# Shaping a Minibinder Against a Metallo-Beta-Lactamase Domain Protein

Our target is a bacterial metallo-beta-lactamase domain-containing protein.

Target sequence: MDTVLCTHLHVDHVGWNTMRVDGRWVPTFPNARYLFGRSEWEHWSRELPGPDRDARDDSVRPVLDSGLADLVATNHRITGEVSLQPTPGHTPGHVSVCIASRGEAAVITGDLMHHPVQCAEPDWANRFDVDPHAARRTRRAFLERCSNRSVLVLGTHFATPTGGHIVRDGAVWRFQTGSSSG

Starting binder: MTKEEFKEIFTGIDPLDEFIENPDAATIDGNKLTIDKRKSKNGRVRSYRLSDEVAELFKELLEER

A model of the two together, with the target as the first chain:
């Protein structure tokens, strides 16, 4: 009995939601609740270019049609320790995942950032950003919020090591891997 | 993320675009990236002072060219 969360609905983030059985797309995890952002679904429910339309129709809509999906706010609390944070721009309803327990905190970025170099170059835009200006503003705000804190940042697309901390470096930031105790 | 994925995602960025178009013309010394296009028609030399993070990125990209 599990919860499945999508930070946003691009094809590379939803592909495991469904699998093909007897010519139909069905939920991979029939006993799970799938959480999709309401505003993200509203964006993706409109007309889309071919690959995004295919991902929606193959990997998202069958879950909704099966009654397994909950459309939630971008600040939804999943448990006492796990919640969503709105991080729009890459997509309008993009969320990151905040985990806080026993005075320790971590954030799974999703696609608000794609490479650690964007800490030093926060204005480097991803060509797939739906709203690159909003994505840049969101990224800068994220980096500022996490700066010089004991928040473990987990980059969804980062090469190993995927986890580190944001430290301020003059007018920008850098991604510091490993223990600061070293 | 692979070098190829990186190049696909991050476009329209100097000096990254210039490096991608002319990888054999690029050298790095510390934090100074030099792209020497004088061997091409109407080419010129451009130098860029990079942050430590961007310099490390280019060193990695140059090792894999």
């Amino acid at each position: 009995m599990d919860t499945v969360l999508c930070t946003h609905l691009h094809v590379d983030h939803v592909g495991w939601n469904t699998m093909r059985v007897d010519g139909r797309w069905v939920p991979t995890f029939p006993n799970a609740r799938y959480l999709f952002g309401r505003s993200e679904w509203e964006h993706w429910s409109r007309e889309l270019p071919g690959p995004d339309r295919d991902a929606r129709d193959d990997s998202v809509r069958p879950v909704l049609d099966s009654g397994l999906a909950d459309l939630v706010a971008t600040n939804h609390r999943i448990t006492g320790e796990v919640s969503l944070q709105p991080t729009p721009g890459h997509t309008p309803g993009h969320v990151s995942v905040c985990i806080a327990s026993r005075g320790e905190a971590a954030v799974i970025t999703g696609d608000l950032m794609h490479h650690p170099v964007q800490c030093a170059e926060p204005d480097w835009a991803n060509r797939f950003d739906v709203d690159p200006h909003a994505a840049r503003r969101t990224r800068r705000a994220f980096l500022e919020r996490c700066s010089n804190r004991s928040v473990l940042v987990l980059g969804t697309h980062f090469a190993t090591p995927t986890g580190g901390h944001i430290v301020r470096d003059g007018a920008v930031w850098r991604f510091q891997t490993g223990s600061s105790s070293g | 993320m692979t070098k190829e994925e990186f190049k696909e995602i991050f476009t329209g960025i100097d000096p990254l675009d210039e490096f991608i178009e002319n990888p054999d013309a690029a050298t790095i010394d510390g934090n100074k990236l030099t792209i020497d296009k004088r061997k091409s028609k109407n080419g010129r030399v451009r130098s860029y002072r990079l942050s430590d993070e961007v310099a490390e990125l280019f060193k990695e990209l140059l090792e894999e060219r």

Every structure and binding effect here is a computational prediction, not a measurement.

## The edges near the target's Arg127 and Asp169

We begin with E8N/N42S. The binder's Glu8, in helix 1, grazes the target's Arg127 and Phe128, while its loop residue Asn42 makes no lasting contact. For this pair, predicted binding is lower, and the mutant cannot be placed reliably. Losing a negative charge near Arg127 might contribute. The starting design remains the template, our best design so far.

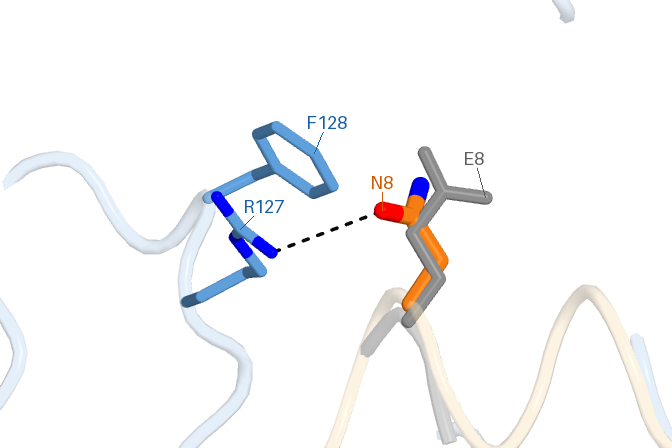
E8N beside the target's Arg127 and Phe128, with the old side chain gray, the new one orange and target residues blue. Dashes in these pictures mark polar contacts in a single prediction; some don't hold up in repeat predictions, and the text doesn't count them.

Next comes R46K/S47T/E53Q. The binder's Arg46 and Ser47, in strand 3, lack stable target contacts. Its Glu53, in helix 3, rests against the target's Ala120 and Arg174, near negatively charged Asp169. Against the target, this mutant is predicted to perform better than the template.

Gln53 keeps that packing and hydrogen-bonds to the backbone of the target's Trp173, while the binder's Leu16 now meets the target's Trp124. Relief of charge repulsion is a likely explanation, though the substitutions arrive together. We carry all three forward.

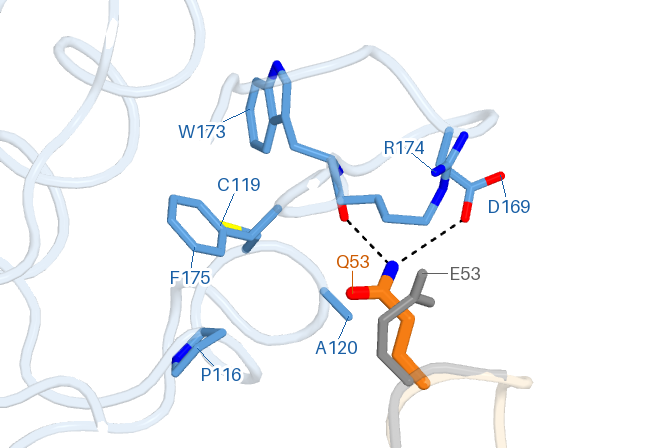
E53Q among the target's Ala120, Asp169, Trp173 and Arg174.

## Around the target's His114, His115 and Val117

Now consider M1V/I9F/L57I. The binder's Met1 touches the target's His114 and shares a backbone hydrogen bond with His157. Its Ile9, in helix 1, does likewise with the target's Asn126 and Arg127, and its Leu57, in helix 3, lies against the target's Val117 and Trp124. Here the substitutions sharply lower predicted binding, leaving no dependable pose. All remain hydrophobic, so altered branching or bulk may be responsible.

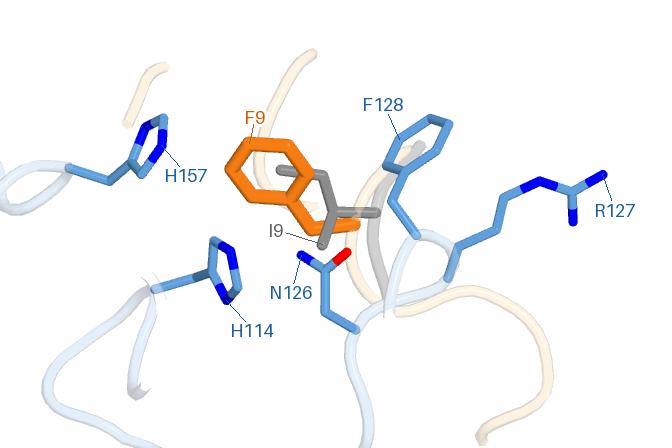
I9F near the target's His114, Asn126, Arg127 and Phe128.

F6S/I9N/Q53D changes the binder's Phe6, which reaches from helix 1 to the target's His115 and Val117, along with Ile9 by the target's Asn126 and Gln53 by its Arg174. Once these are made, the binder is expected to grip far more loosely than the template. Its placement is uncertain. Lost hydrophobic surface and renewed negative charge near the target's Asp169 are both plausible causes.

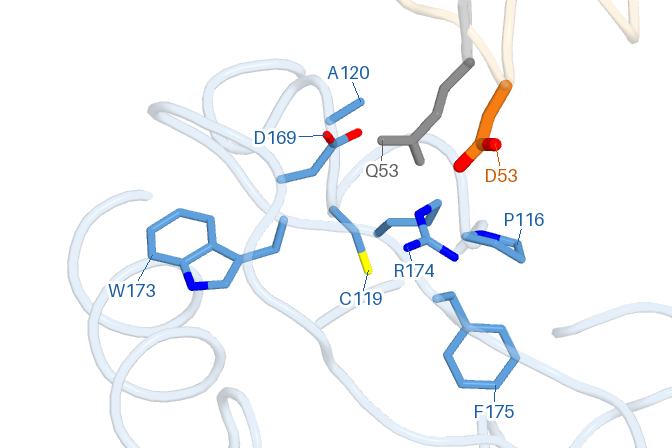
Q53D, laid onto the template's pose, near the target's Ala120, Asp169 and Arg174.

I9M/P15I again replaces Ile9, beside the target's Asn126 and Arg127, plus the binder's Pro15, which makes no consistent contact from helix 2. In the prediction, this pair seems not to matter much for binding, so the template stays.

Met9 reaches the target's His114 and His115 and keeps the backbone bond with Arg127, while Ile15 brushes the target's Trp124. The binder's Met1 loses its contacts, however, so gains and losses may cancel.

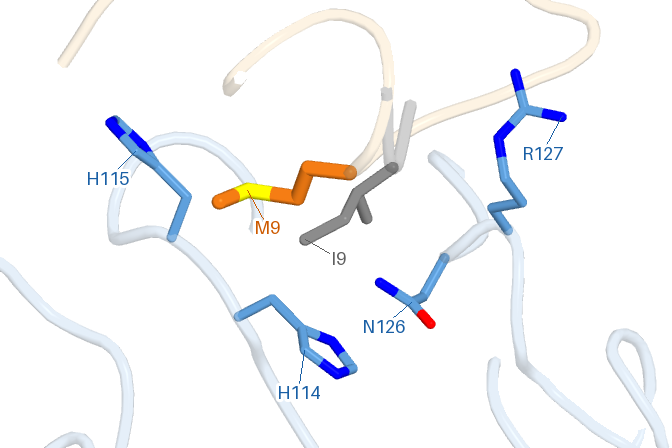
I9M with the target's His114, His115, Asn126 and Arg127.

Take F6L/I13F/Q53W. Phe6 meets the target's His115 and Val117, the binder's loop residue Ile13 leans on the target's Trp124, and Gln53 bonds to the target's Trp173. After these substitutions, the modelled binder holds on much more loosely than the template. No clear pose emerges; perhaps the new rings crowd the interface while leucine fills less of it.

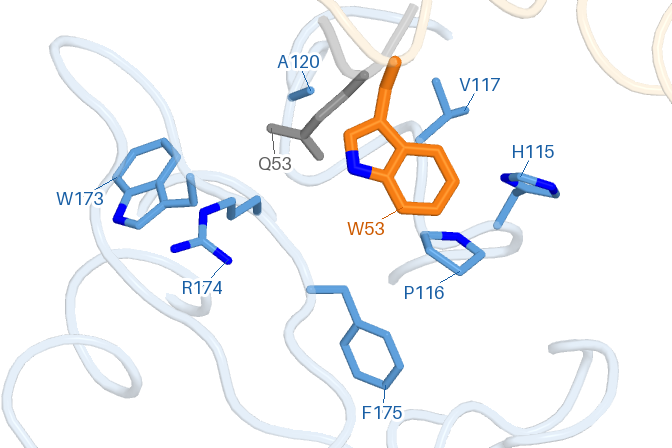
Q53W near the target's Pro116, Ala120, Trp173 and Arg174.

F6L/I13Y leaves Gln53 alone and alters the same contacts with the target's His115, Val117 and Trp124. For this pair, computed binding is lower, again without a reliable placement. The drop is smaller than the previous one, which could implicate Q53W there, but position 13 also differs. Neither mutant separates losing the ring at 6 from adding one at 13.

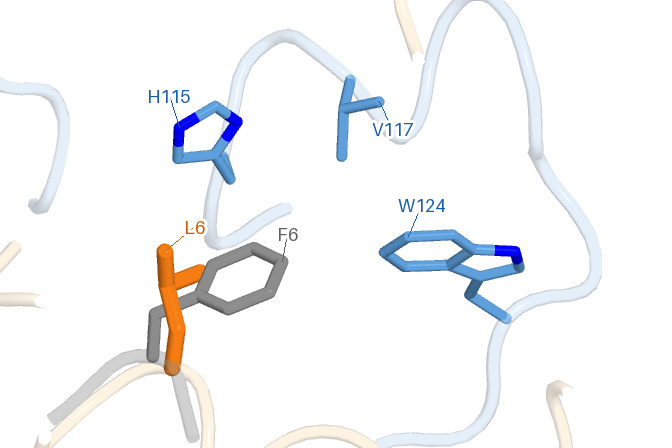
F6L beside the target's His115, Val117 and Trp124.

M1F/L16M replaces Met1, by the target's His114 and His157, and Leu16, which touches the target's Trp124 from helix 2. This mutant is predicted to perform far worse than the template. With its position unresolved, contacts cannot tell us why, but keeping both residues hydrophobic is apparently not enough.

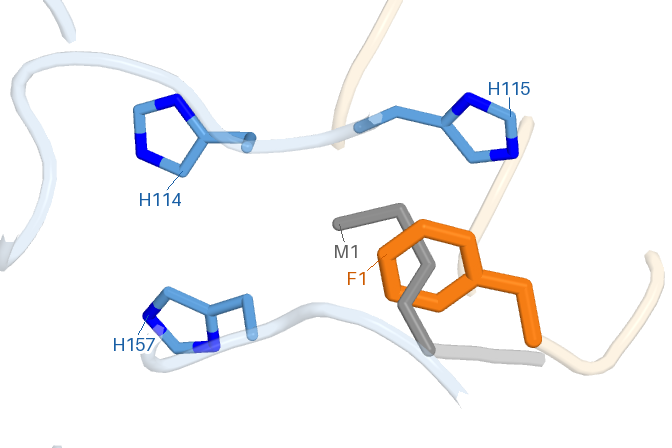
M1F near the target's His114, His115 and His157.

## The target's Ala120, Glu121 and Trp124

We turn to S51P/V54T. The binder's Ser51, in the loop before helix 3, only skims the target's Ala120. Its Val54, within that helix, sits against the target's Glu121 and Trp124. Here the pair raises predicted binding, and both substitutions enter the template.

Pro51 nestles against the target's Ala120 and Val172. Thr54 keeps valine's contacts, adds the target's Val117 and hydrogen-bonds to Glu121. Threonine resembles valine in shape but offers a hydroxyl, which probably suits this partly polar spot, and proline may steady the loop. The binder's Gln53 also shifts its hydrogen bond to the backbone of the target's Phe175. We cannot divide the credit.

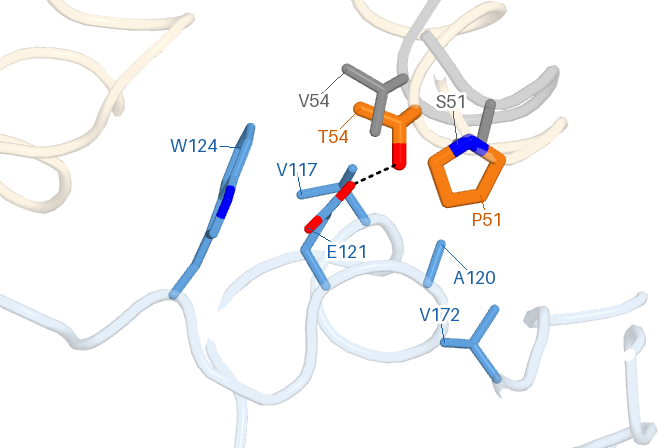
S51P/V54T with the target's Val117, Ala120, Glu121, Trp124 and Val172.

In I13A/P15I, both binder residues face the target's Trp124, Ile13 closely and Pro15 now faintly. Once these substitutions are made, the binder is expected to grip more tightly than the template, and we keep both.

The roles reverse: Ala13 hardly reaches the tryptophan, while Ile15 presses against it. The binder's Phe6 also moves from the target's His115 to Trp124, and its Met1 from the target's His114 and His157 to His115. Since P15I brings no net gain alongside I9M, shrinking residue 13 may be what lets Ile15 settle, although the template has also changed in between.

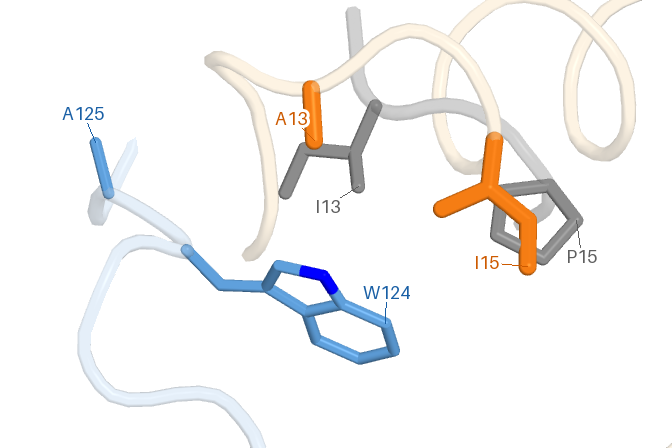
I13A/P15I beside the target's Trp124 and Ala125.

## The target's Arg127 loop and Arg174 strand

E8N/I9M revisits the binder's Glu8, lightly touching the target's Arg127 and Phe128, and Ile9, whose backbone bonds with that arginine. The pair seems to make little difference to predicted binding, and the template stands.

Asn8 remains marginal, while Met9 keeps the backbone bond and adds contacts with the target's His114 and Asn126. So the charge at position 8 looks dispensable here, unless methionine offsets its loss.

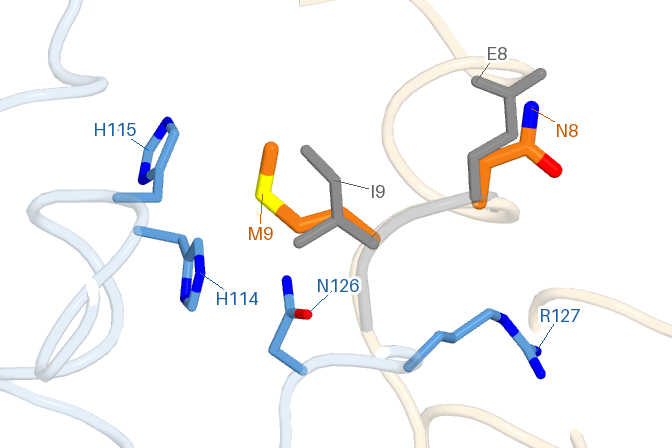
E8N/I9M near the target's His114, His115, Asn126 and Arg127.

Now take T11S/Q53E. The binder's loop residue Thr11 lies against the target's Ala125 and Arg127, sharing a backbone bond with Ala125. Gln53 contacts the target's Arg174 and bonds to Phe175. After this pair, the binder is predicted to hold on far more loosely than the template.

Ser11 keeps the backbone bond but loses the packing, plausibly for want of threonine's methyl group. Glu53 loses its hydrogen bond and puts negative charge near the target's Asp169. Unlike glutamine, charged glutamate has no side-chain hydrogen to donate. Either substitution could contribute.

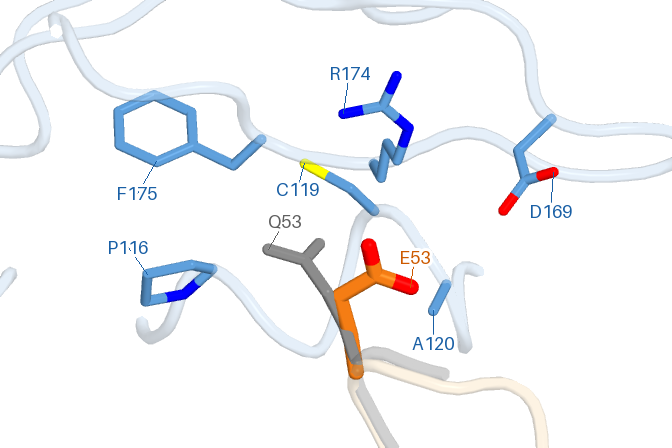
Q53E among the target's Asp169, Arg174 and Phe175.

E8M/F10L/L16G replaces the binder's peripheral Glu8, its Leu16 on the target's Trp124, and its loop residue Phe10, which sits among the target's His115, Val117, Gln118 and Trp124. Here the substitutions greatly lower modelled binding, and no trustworthy pose remains. Smaller side chains at 10 and 16 probably leave gaps, and glycine may loosen helix 2.

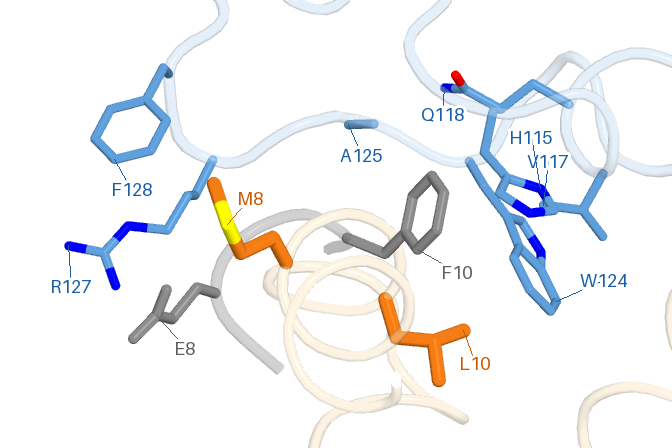
E8M/F10L with the target's His115, Val117, Gln118, Trp124 and Arg127.

With T11I/Q53N/L57W, we change Thr11 by the target's Ala125 and Arg127, Gln53 by its Arg174 and Phe175, and Leu57, now against its His115 and Val117. Against the target, this mutant is computed to perform far worse than the template. Its arrangement is unclear, but asparagine may be too short for glutamine's hydrogen bond, and tryptophan too large for leucine's space.

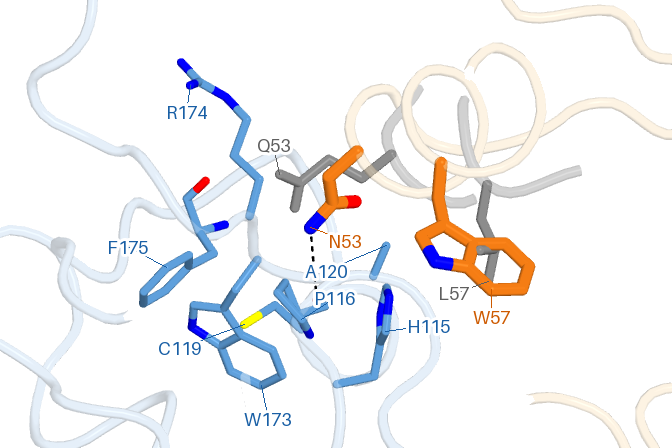
Q53N/L57W near the target's His115, Pro116, Arg174 and Phe175.

T11S/I15K/Q53E alters those same Thr11 and Gln53 contacts, plus the binder's Ile15 on the target's Trp124. Here predicted binding falls steeply, and the binder has no convincing placement. Lysine brings charge to a hydrophobic contact, but T11S/Q53E already fares far worse without it, so we cannot single it out.

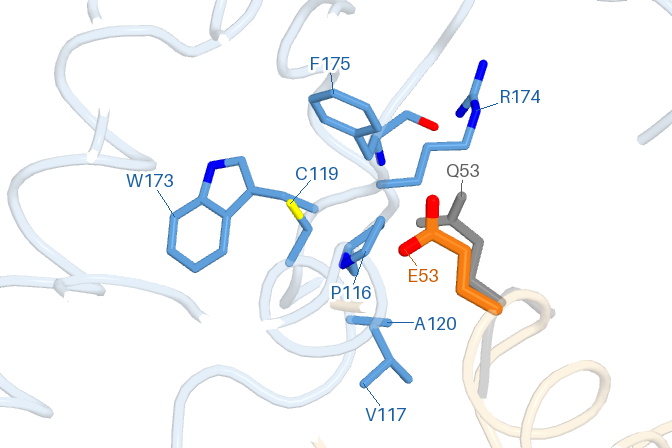
Q53E, laid onto the template's pose, beside the target's Ala120, Arg174 and Phe175.

## Aromatic contacts around the target's Trp124

Q53Y/F58Y replaces Gln53, at the target's Arg174 and Phe175, and the binder's Phe58, which meets the target's Trp124 from helix 3. Once these are made, the expected grip is much looser than the template's.

Tyr53 contacts the target's Pro116 and Val117 instead, without the hydrogen bond, and Tyr58 scarcely reaches Trp124. The binder's Phe10 also loses its contacts with the target's Val117 and Arg127. The larger side chains may shift the whole interface, with new contacts failing to compensate.

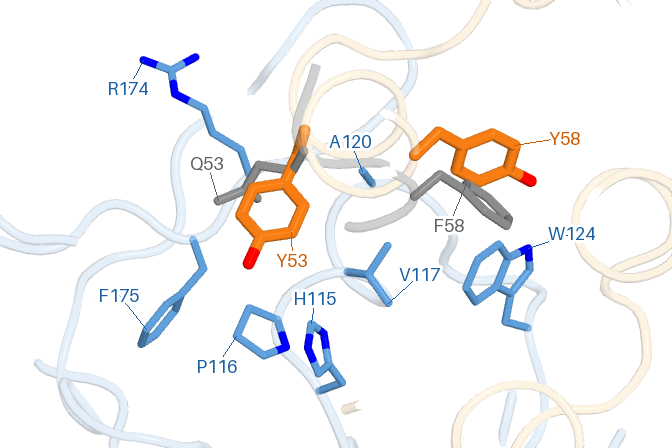
Q53Y/F58Y with the target's Pro116, Val117, Trp124, Arg174 and Phe175.

I9G/F10Y changes Ile9, backbone-bonded to the target's Arg127, and Phe10, lodged among the target's His115, Val117, Gln118 and Trp124. This pair seems to hurt predicted binding severely, and the pose is undetermined. Glycine may destabilize helix 1, and tyrosine's hydroxyl may lack room or a partner.

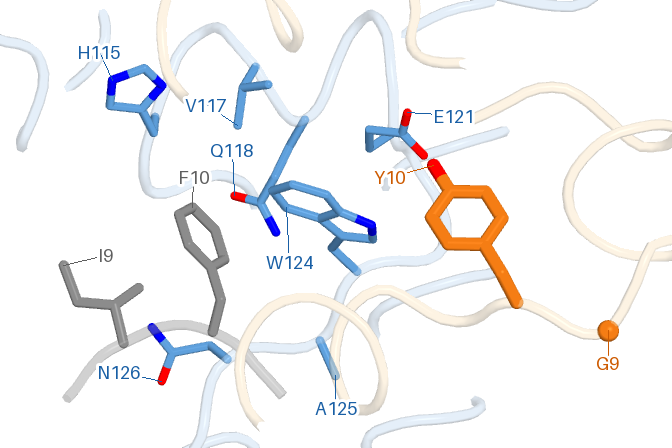
I9G/F10Y, laid onto the template's pose, near the target's His115, Val117, Gln118 and Trp124.

## The whole interface

The overall best design carries I13A/P15I/R46K/S47T/S51P/E53Q/V54T. It is predicted to bind far better than the starting design, with a confidently modelled interface.

Final sequence: MTKEEFKEIFTGADILDEFIENPDAATIDGNKLTIDKRKSKNGRVKTYRLPDQTAELFKELLEER

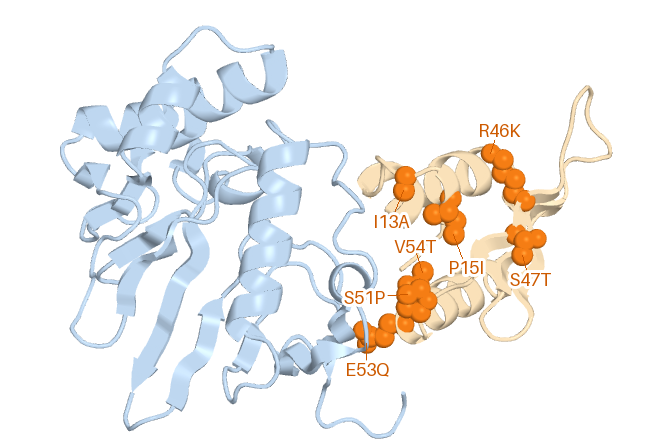
The final complex, with the target pale blue, the binder pale orange and side chains that differ from the start as orange spheres.

So what does this target want? The predictions favor hydrophobic cover for its Trp124, supplied by the binder's Phe6, Phe10, Ile15, Leu16 and Phe58, with a small alanine at 13 accompanying isoleucine at 15. The binder's Phe10 and Leu57 extend that cover over the target's His115 and Val117, with Met1 joining at His115.

They also favor backbone hydrogen bonds from binder positions 7, 9, 10 and 11 to the target's loop at Ala125 and Arg127, with isoleucine or methionine at 9 and threonine at 11. Around helix 3, they prefer proline at 51, a small hydroxyl-bearing threonine at 54 facing the target's Glu121, and neutral glutamine at 53 reaching the target's backbone.

Because substitutions come in groups, the warnings are tentative. The predictions favor avoiding acidic or bulky aromatic residues at 53, rings at 13, glycine at 9 or 16, and reshaped side chains at 1, 6, 10, 57 and 58, even when the replacement looks chemically similar.